# Fitting a two-helix minibinder to a LuxR-type domain

A surface of leucine, valine, alanine, proline and phenylalanine offers few charges to guide a partner. A binder has to cover that nonpolar ground while accommodating the polar side chains and backbone groups around it. That is the problem posed by this site on an HTH luxR-type domain-containing protein from Betaproteobacteria.

Target sequence: MQRGPDPFSSREREILNLLAAGMSDKQVARALGISDQTARKHRTHLLGKTASPNLCALLHTAVLSGWLNVPFPVAKPGSP

Starting binder, 72 residues in two helices: SERLREEGRQYLKLKRRFLRGMAAYAAMLREDAGDRRKRAEIRRKARELRRFWRVVQKLAREDAADERAAEQ

Predicted structure:
């Protein structure tokens, strides 16, 4: 199943979190017990789902959409 | 190219959010002499934010390298 209320399956969310932790495709592959090719396929699929041209854009969108638990402080900042 | 300029702007926006976030955590640790659990939580969050920023930096370097390769 591709989606519930968020856009990612459990597997996709797992991979997104690993990428956000700074893992390369090789590291993701080792962490999940899959091939490098399969890990790259998942990355490409995530980019396509979010219309992201690269991983930087994907991570930016994921932060804004609340898909990642990157702890930007909720403070009294003046502006973004 | 235009796409590279837009990606550069996105990188700078993330950099500003990162720097503001790190400054906010530093201020909380400096000003809030709260209990050890609260301080440990703030330090953990700062480490996680810093780790995320390192990922962004790595991706930006990889994009620059890909562009140089494509121009050759």

All structures and binding effects described here are computed by a model, and none is measured in a laboratory. Mutations always refer to the binder, and each variant is built from, and compared with, the best design so far.

## Helix 2 and the target's nonpolar face

R3K/E48R is predicted to leave binding about the same, so the starting design stays. On helix 2, the binder's R48 rests against target P71 as the glutamate does, and adds a hydrogen bond to the backbone of target N69. On helix 1, binder position 3 loses a glancing contact with target P53. An extra hydrogen bond need not bring a net gain.

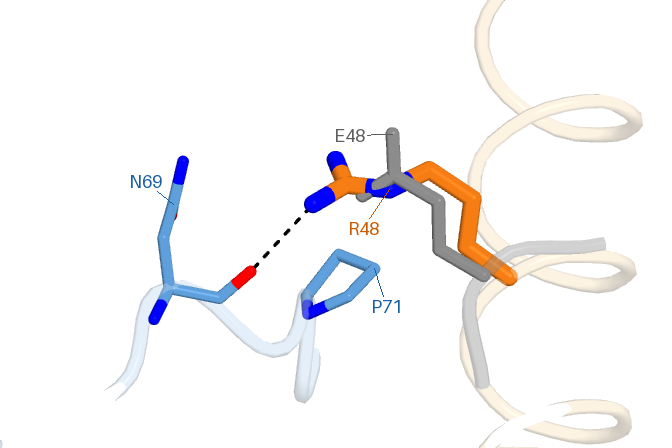
E48R beside target N69 and P71, with the old side chain in gray, the new one in orange and target residues in blue. Here and below, any dashes link polar atoms that lie close in one sampled model; the discussion ignores those that don't recur across predictions.

K58L is predicted to bind far worse. The binder's K58 only grazes target G22, yet with leucine there the model cannot place the binder reliably. So light a contact does not explain so large a loss.

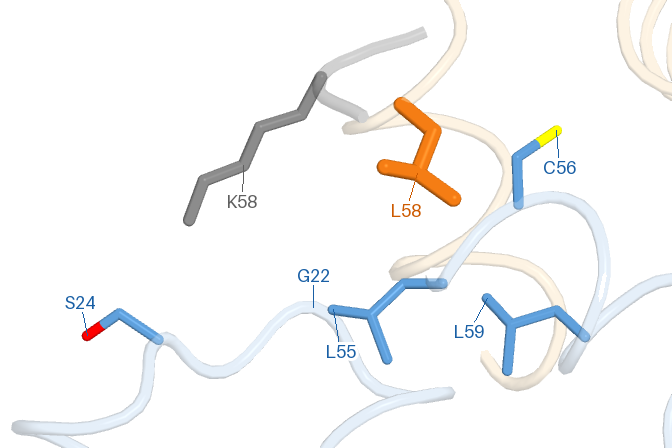
K58L laid onto the earlier design's pose, near target G22, S24, L55, C56 and L59.

R20T/F52I/D63L is much less likely to bind, by the model, and has no dependable pose. In the starting binder, F52 nestles among target L59, V63, V70 and F72, while binder D63 brushes target N54 and binder R20 has no lasting partner. Losing the aromatic ring is a plausible cause, but the three mutations cannot be separated here.

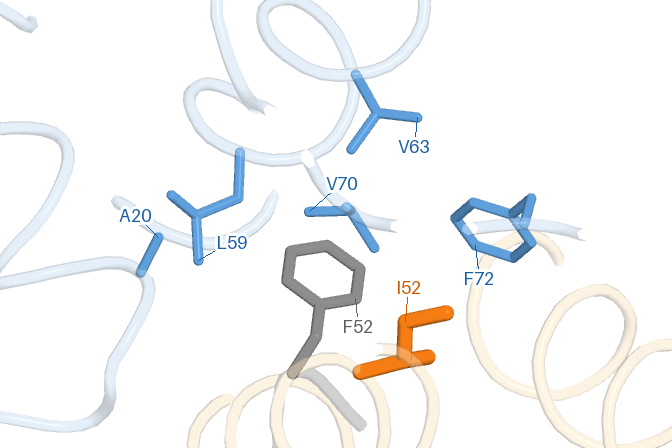
F52I overlaid on the earlier pose, among target A20, L59, V63, V70 and F72.

L49Y is predicted to weaken binding. The binder's L49 lies against target F72, and with tyrosine the arrangement of the complex becomes uncertain. A rigid ring tipped with a hydroxyl may be too bulky or too polar for this spot.

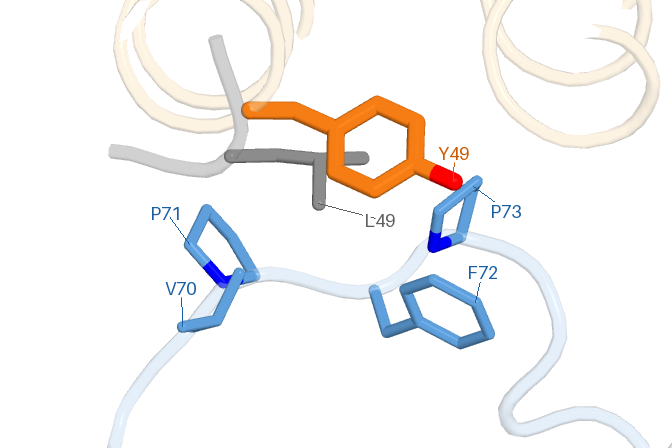
L49Y with target V70, P71, F72 and P73.

K45F/L59V is predicted to bind worse. Beforehand, binder K45 leans on target P71, and binder L59 meets target L55 and C56. The variant has no trustworthy pose in which to follow these contacts, and either mutation could be responsible.

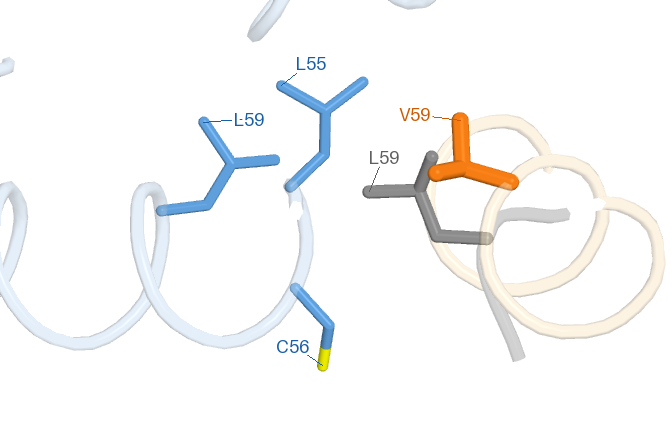
L59V superimposed on the earlier pose, beside target L55, C56 and L59.

F52M is predicted to weaken binding greatly. This time binder position 52 changes alone, and that is enough to leave the model without a settled complex. Methionine is hydrophobic too, so the cluster of target L59, V63, V70 and F72 probably needs the broad, rigid shape of the ring as well as its nonpolar character.

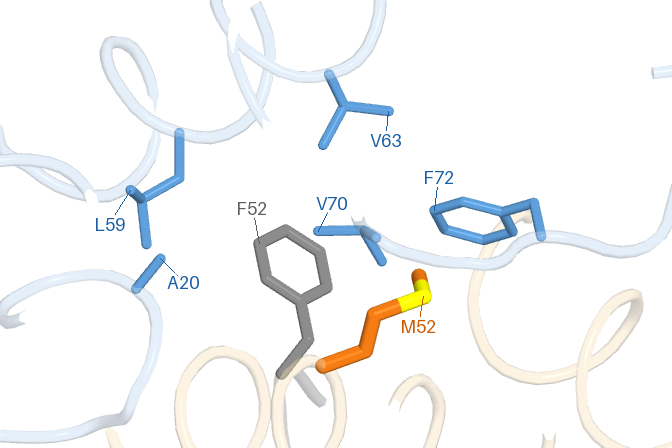
F52M laid onto the earlier pose, among target A20, L59, V63, V70 and F72.

## Helix 1 and the surface from target H60 to P73

Q10T/A24E/Q57E is predicted to bind far worse, with no clear placement on the target. Binder Q10 and Q57 have no stable contacts in the starting design, whereas binder A24 touches target P73. A carboxylate beside that proline ring might be unfavorable, though this variant does not isolate it.

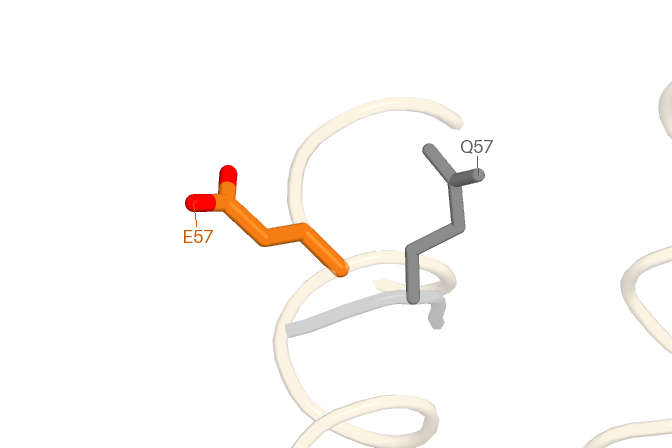
Q57E, with no target residue close enough to be drawn.

With R17Y/K45V/V55W, the design is much less likely to bind, by the model. All three original residues touch the target: binder R17 meets target F72, binder K45 meets target P71, and binder V55 meets target A21 and G22. No reliable pose remains. Tryptophan could crowd a place where valine sits close to the target backbone, but the other mutations may also contribute.

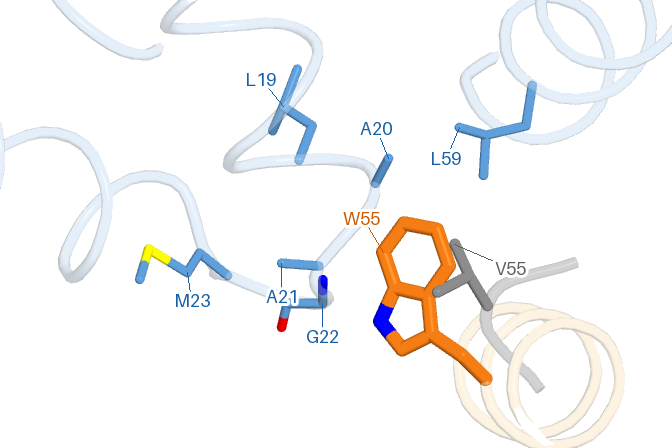
V55W with target L19, A20, A21, G22, M23 and L59.

K13D is predicted to bind far better, and becomes the best design so far. On helix 1, the binder's K13 makes no persistent contact, whereas D13 both lies against target H60 and forms a hydrogen bond with it. A histidine ring can donate a hydrogen bond to a carboxylate, and the short aspartate has little flexibility to lose. This pairing probably helps fix helix 1 beside the nonpolar patch.

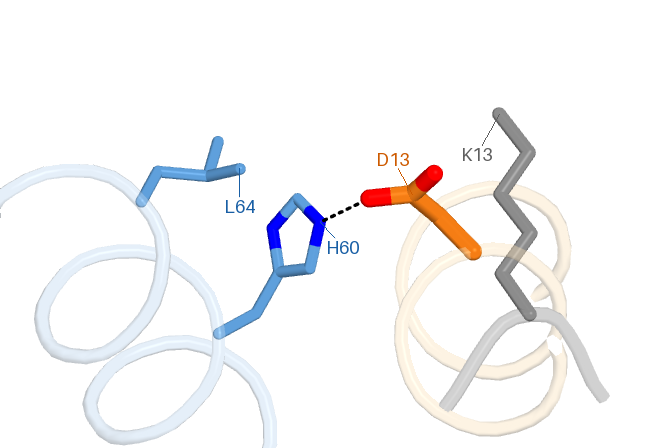
K13D with target H60 and L64.

G21M/A24Y/M28F is predicted to weaken binding and is set aside. Binder M21 makes fuller contact with target P73 than glycine does, but binder Y24 loses alanine's contact with that proline, and binder F28 loses methionine's faint one. Enlarging three neighbors on one helical face may keep them from all fitting against the same small ring.

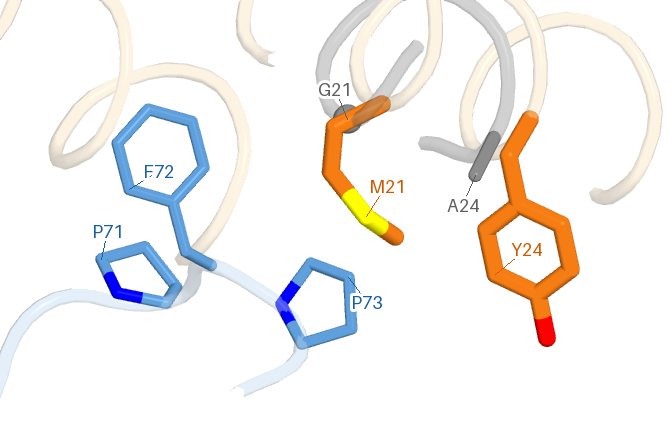
G21M and A24Y with target P71, F72 and P73.

Q10V/D32Y/E67I is predicted to strengthen binding, and all three mutations carry forward. In the K13D design, binder Q10 has come to rest on target A57 and H60; valine instead meets target C56 and H60. Binder positions 32, in the loop, and 67, on helix 2, have no regular contact before or after. A nonpolar residue at position 10 is thus the likeliest explanation, although it is not tested alone.

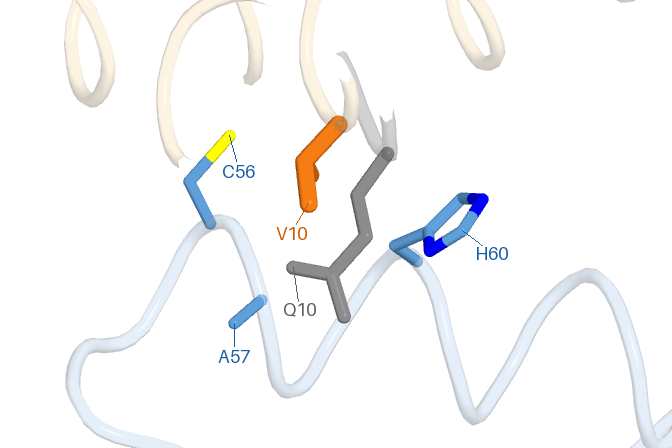
Q10V with target C56, A57 and H60.

## The edge and center of helix 2's contact surface

D63E is predicted to bind far worse. In the best design so far, binder D63 sits against target N54, and with glutamate the model finds no convincing pose. The charge is unchanged and the side chain is just one methylene longer, which suggests that reach and geometry matter at this edge.

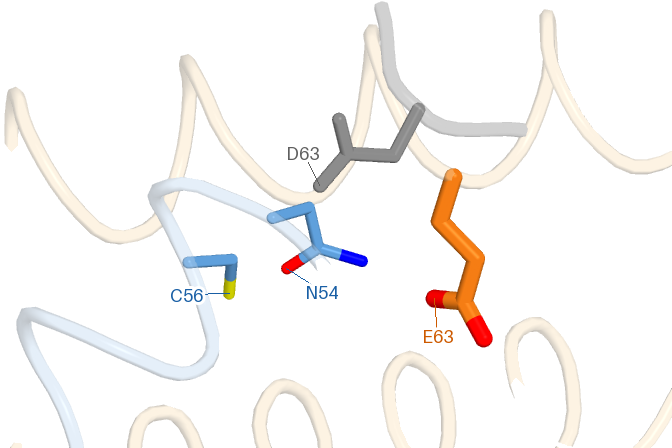
D63E overlaid on the earlier pose, near target N54 and C56.

F52E makes the design much less likely to bind, by the model. The binder's F52 is by now surrounded by target A20, L59, V63, L68, V70 and F72, and the variant cannot be positioned with any certainty. Glutamate removes the ring and would bury a charge among nonpolar groups, probably at a high cost in lost hydration.

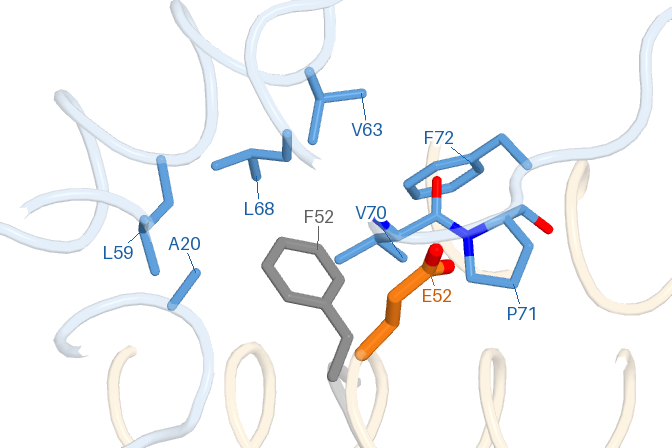
F52E superimposed on the earlier pose, among target A20, L59, V63, L68, V70, P71 and F72.

## Along the target's proline-rich tail

M28W leaves predicted binding essentially unchanged and is not kept. Binder M28 only skims target P73, while tryptophan spreads across target P73, K76 and P77. This stretch near the end of the target chain may be too mobile for extra coverage to pay.

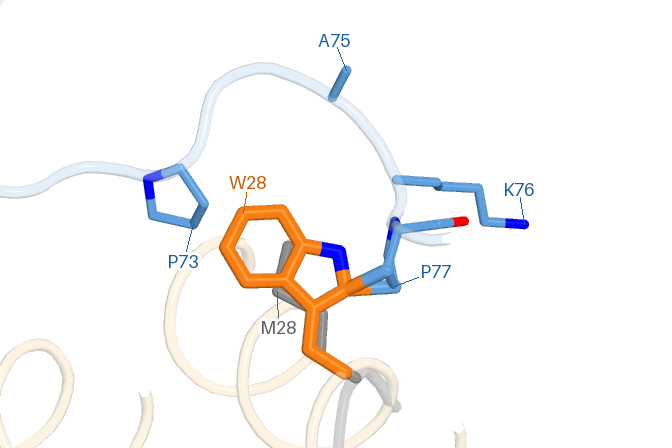
M28W with target P73, A75, K76 and P77.

L49M is predicted to bind about as well, so leucine stays. Either side chain at binder position 49 rests on target F72. Taken with L49Y, this suggests that the position accepts a nonpolar chain of roughly leucine's size more readily than a larger, partly polar ring.

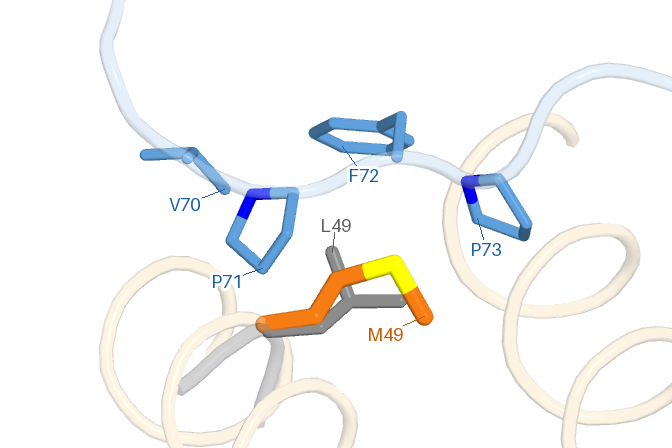
L49M with target V70, P71, F72 and P73.

A24K makes little difference to predicted binding, and alanine is retained. Binder K24 keeps the contact with target P73, presumably through its methylene groups. Position 24 therefore need not be small or uncharged, a reason for caution in blaming A24E or A24Y for the earlier combined losses.

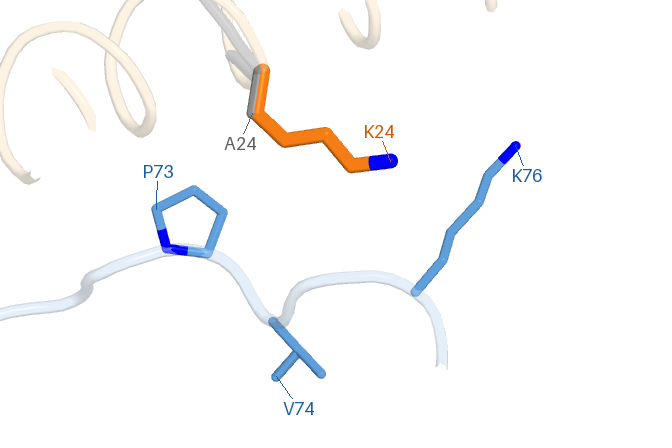
A24K with target P73, V74 and K76.

## Around target C56 and A21

V10L/L59A is predicted to bind better and becomes the best design so far. Binder L10 contacts target A57 and H60, where valine meets target C56 and H60. Binder A59, although smaller than leucine, touches target C56 as well as target L55.

Contacts also appear elsewhere: binder E7 reaches target C56, binder V55 reaches target A20, and binder D63 forms a hydrogen bond to the backbone of target C56. Growing one side chain while trimming another may let the helices settle more closely, but neither mutation can be credited alone.

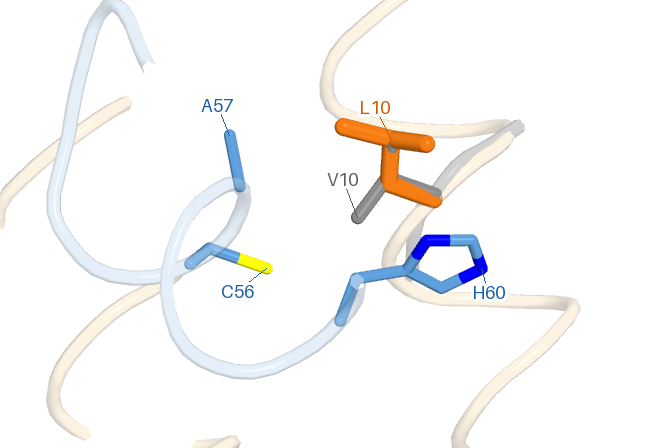
V10L with target C56, A57 and H60.

E31D/V55D is predicted to weaken binding sharply and is not carried forward. Binder E31 forms a salt bridge with target K76, which the shorter aspartate loses. Binder V55 covers target A20, A21 and G22, whereas its replacement keeps only target A21.

The interface also shifts. Binder K58 and D63 gain hydrogen bonds to the backbones of target G22 and L55, respectively, but binder F52 loses touch with target L59 and L68. The broken salt bridge and a charge on a nonpolar patch could each contribute to the loss.

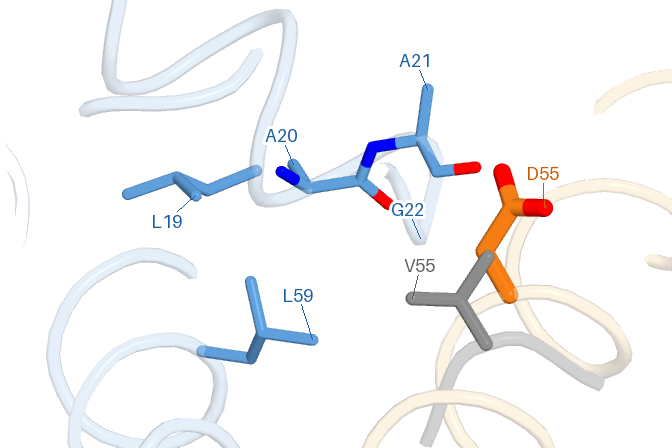
V55D with target L19, A20, A21, G22 and L59.

## The whole interface

The best design overall carries Q10L/K13D/D32Y/L59A/E67I and is predicted to bind far better than the start, with a confidently modelled interface.

Final sequence: SERLREEGRLYLDLKRRFLRGMAAYAAMLREYAGDRRKRAEIRRKARELRRFWRVVQKAAREDAADIRAAEQ

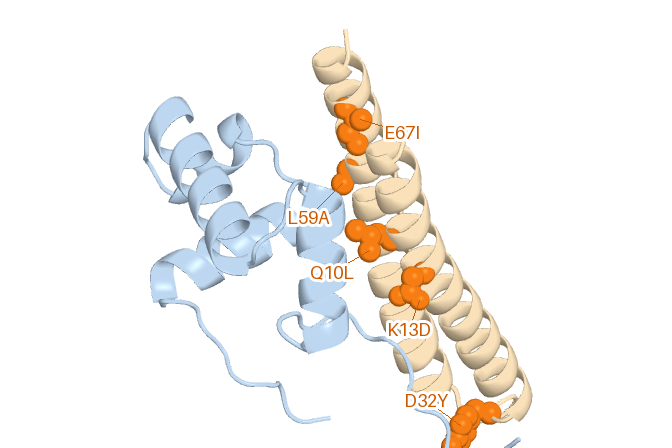
The whole final complex, with the target in pale blue, the binder in pale orange and side chains that differ from the start as orange spheres.

The predictions favor a nonpolar center built around binder F52, whose ring lies among target L59, V63, L68, V70 and F72. Beside it, they favor leucine or methionine at binder position 49 against target F72, and retain binder V55 over target A20 to G22. On helix 1, the clearest gain comes from aspartate at binder position 13, hydrogen-bonded to target H60. Binder L10 and A59 are favored as a pair around target L55 to H60.

Polar contacts border this center in the model. Binder E7 and D63 engage target N54 and C56, binder Y25 bonds to the backbone of target P71, and binder E31 pairs with target K76. Binder positions 24 and 28 tolerate lysine and tryptophan, respectively, without predicted benefit.

The single mutations argue against a flexible or charged replacement for binder F52, tyrosine at position 49, a longer acid at 63 and leucine at 58. With less certainty, because the mutations come in groups, the predictions also disfavor bulk or negative charge at binder position 55, shortening binder E31, and crowding several large side chains around target P73.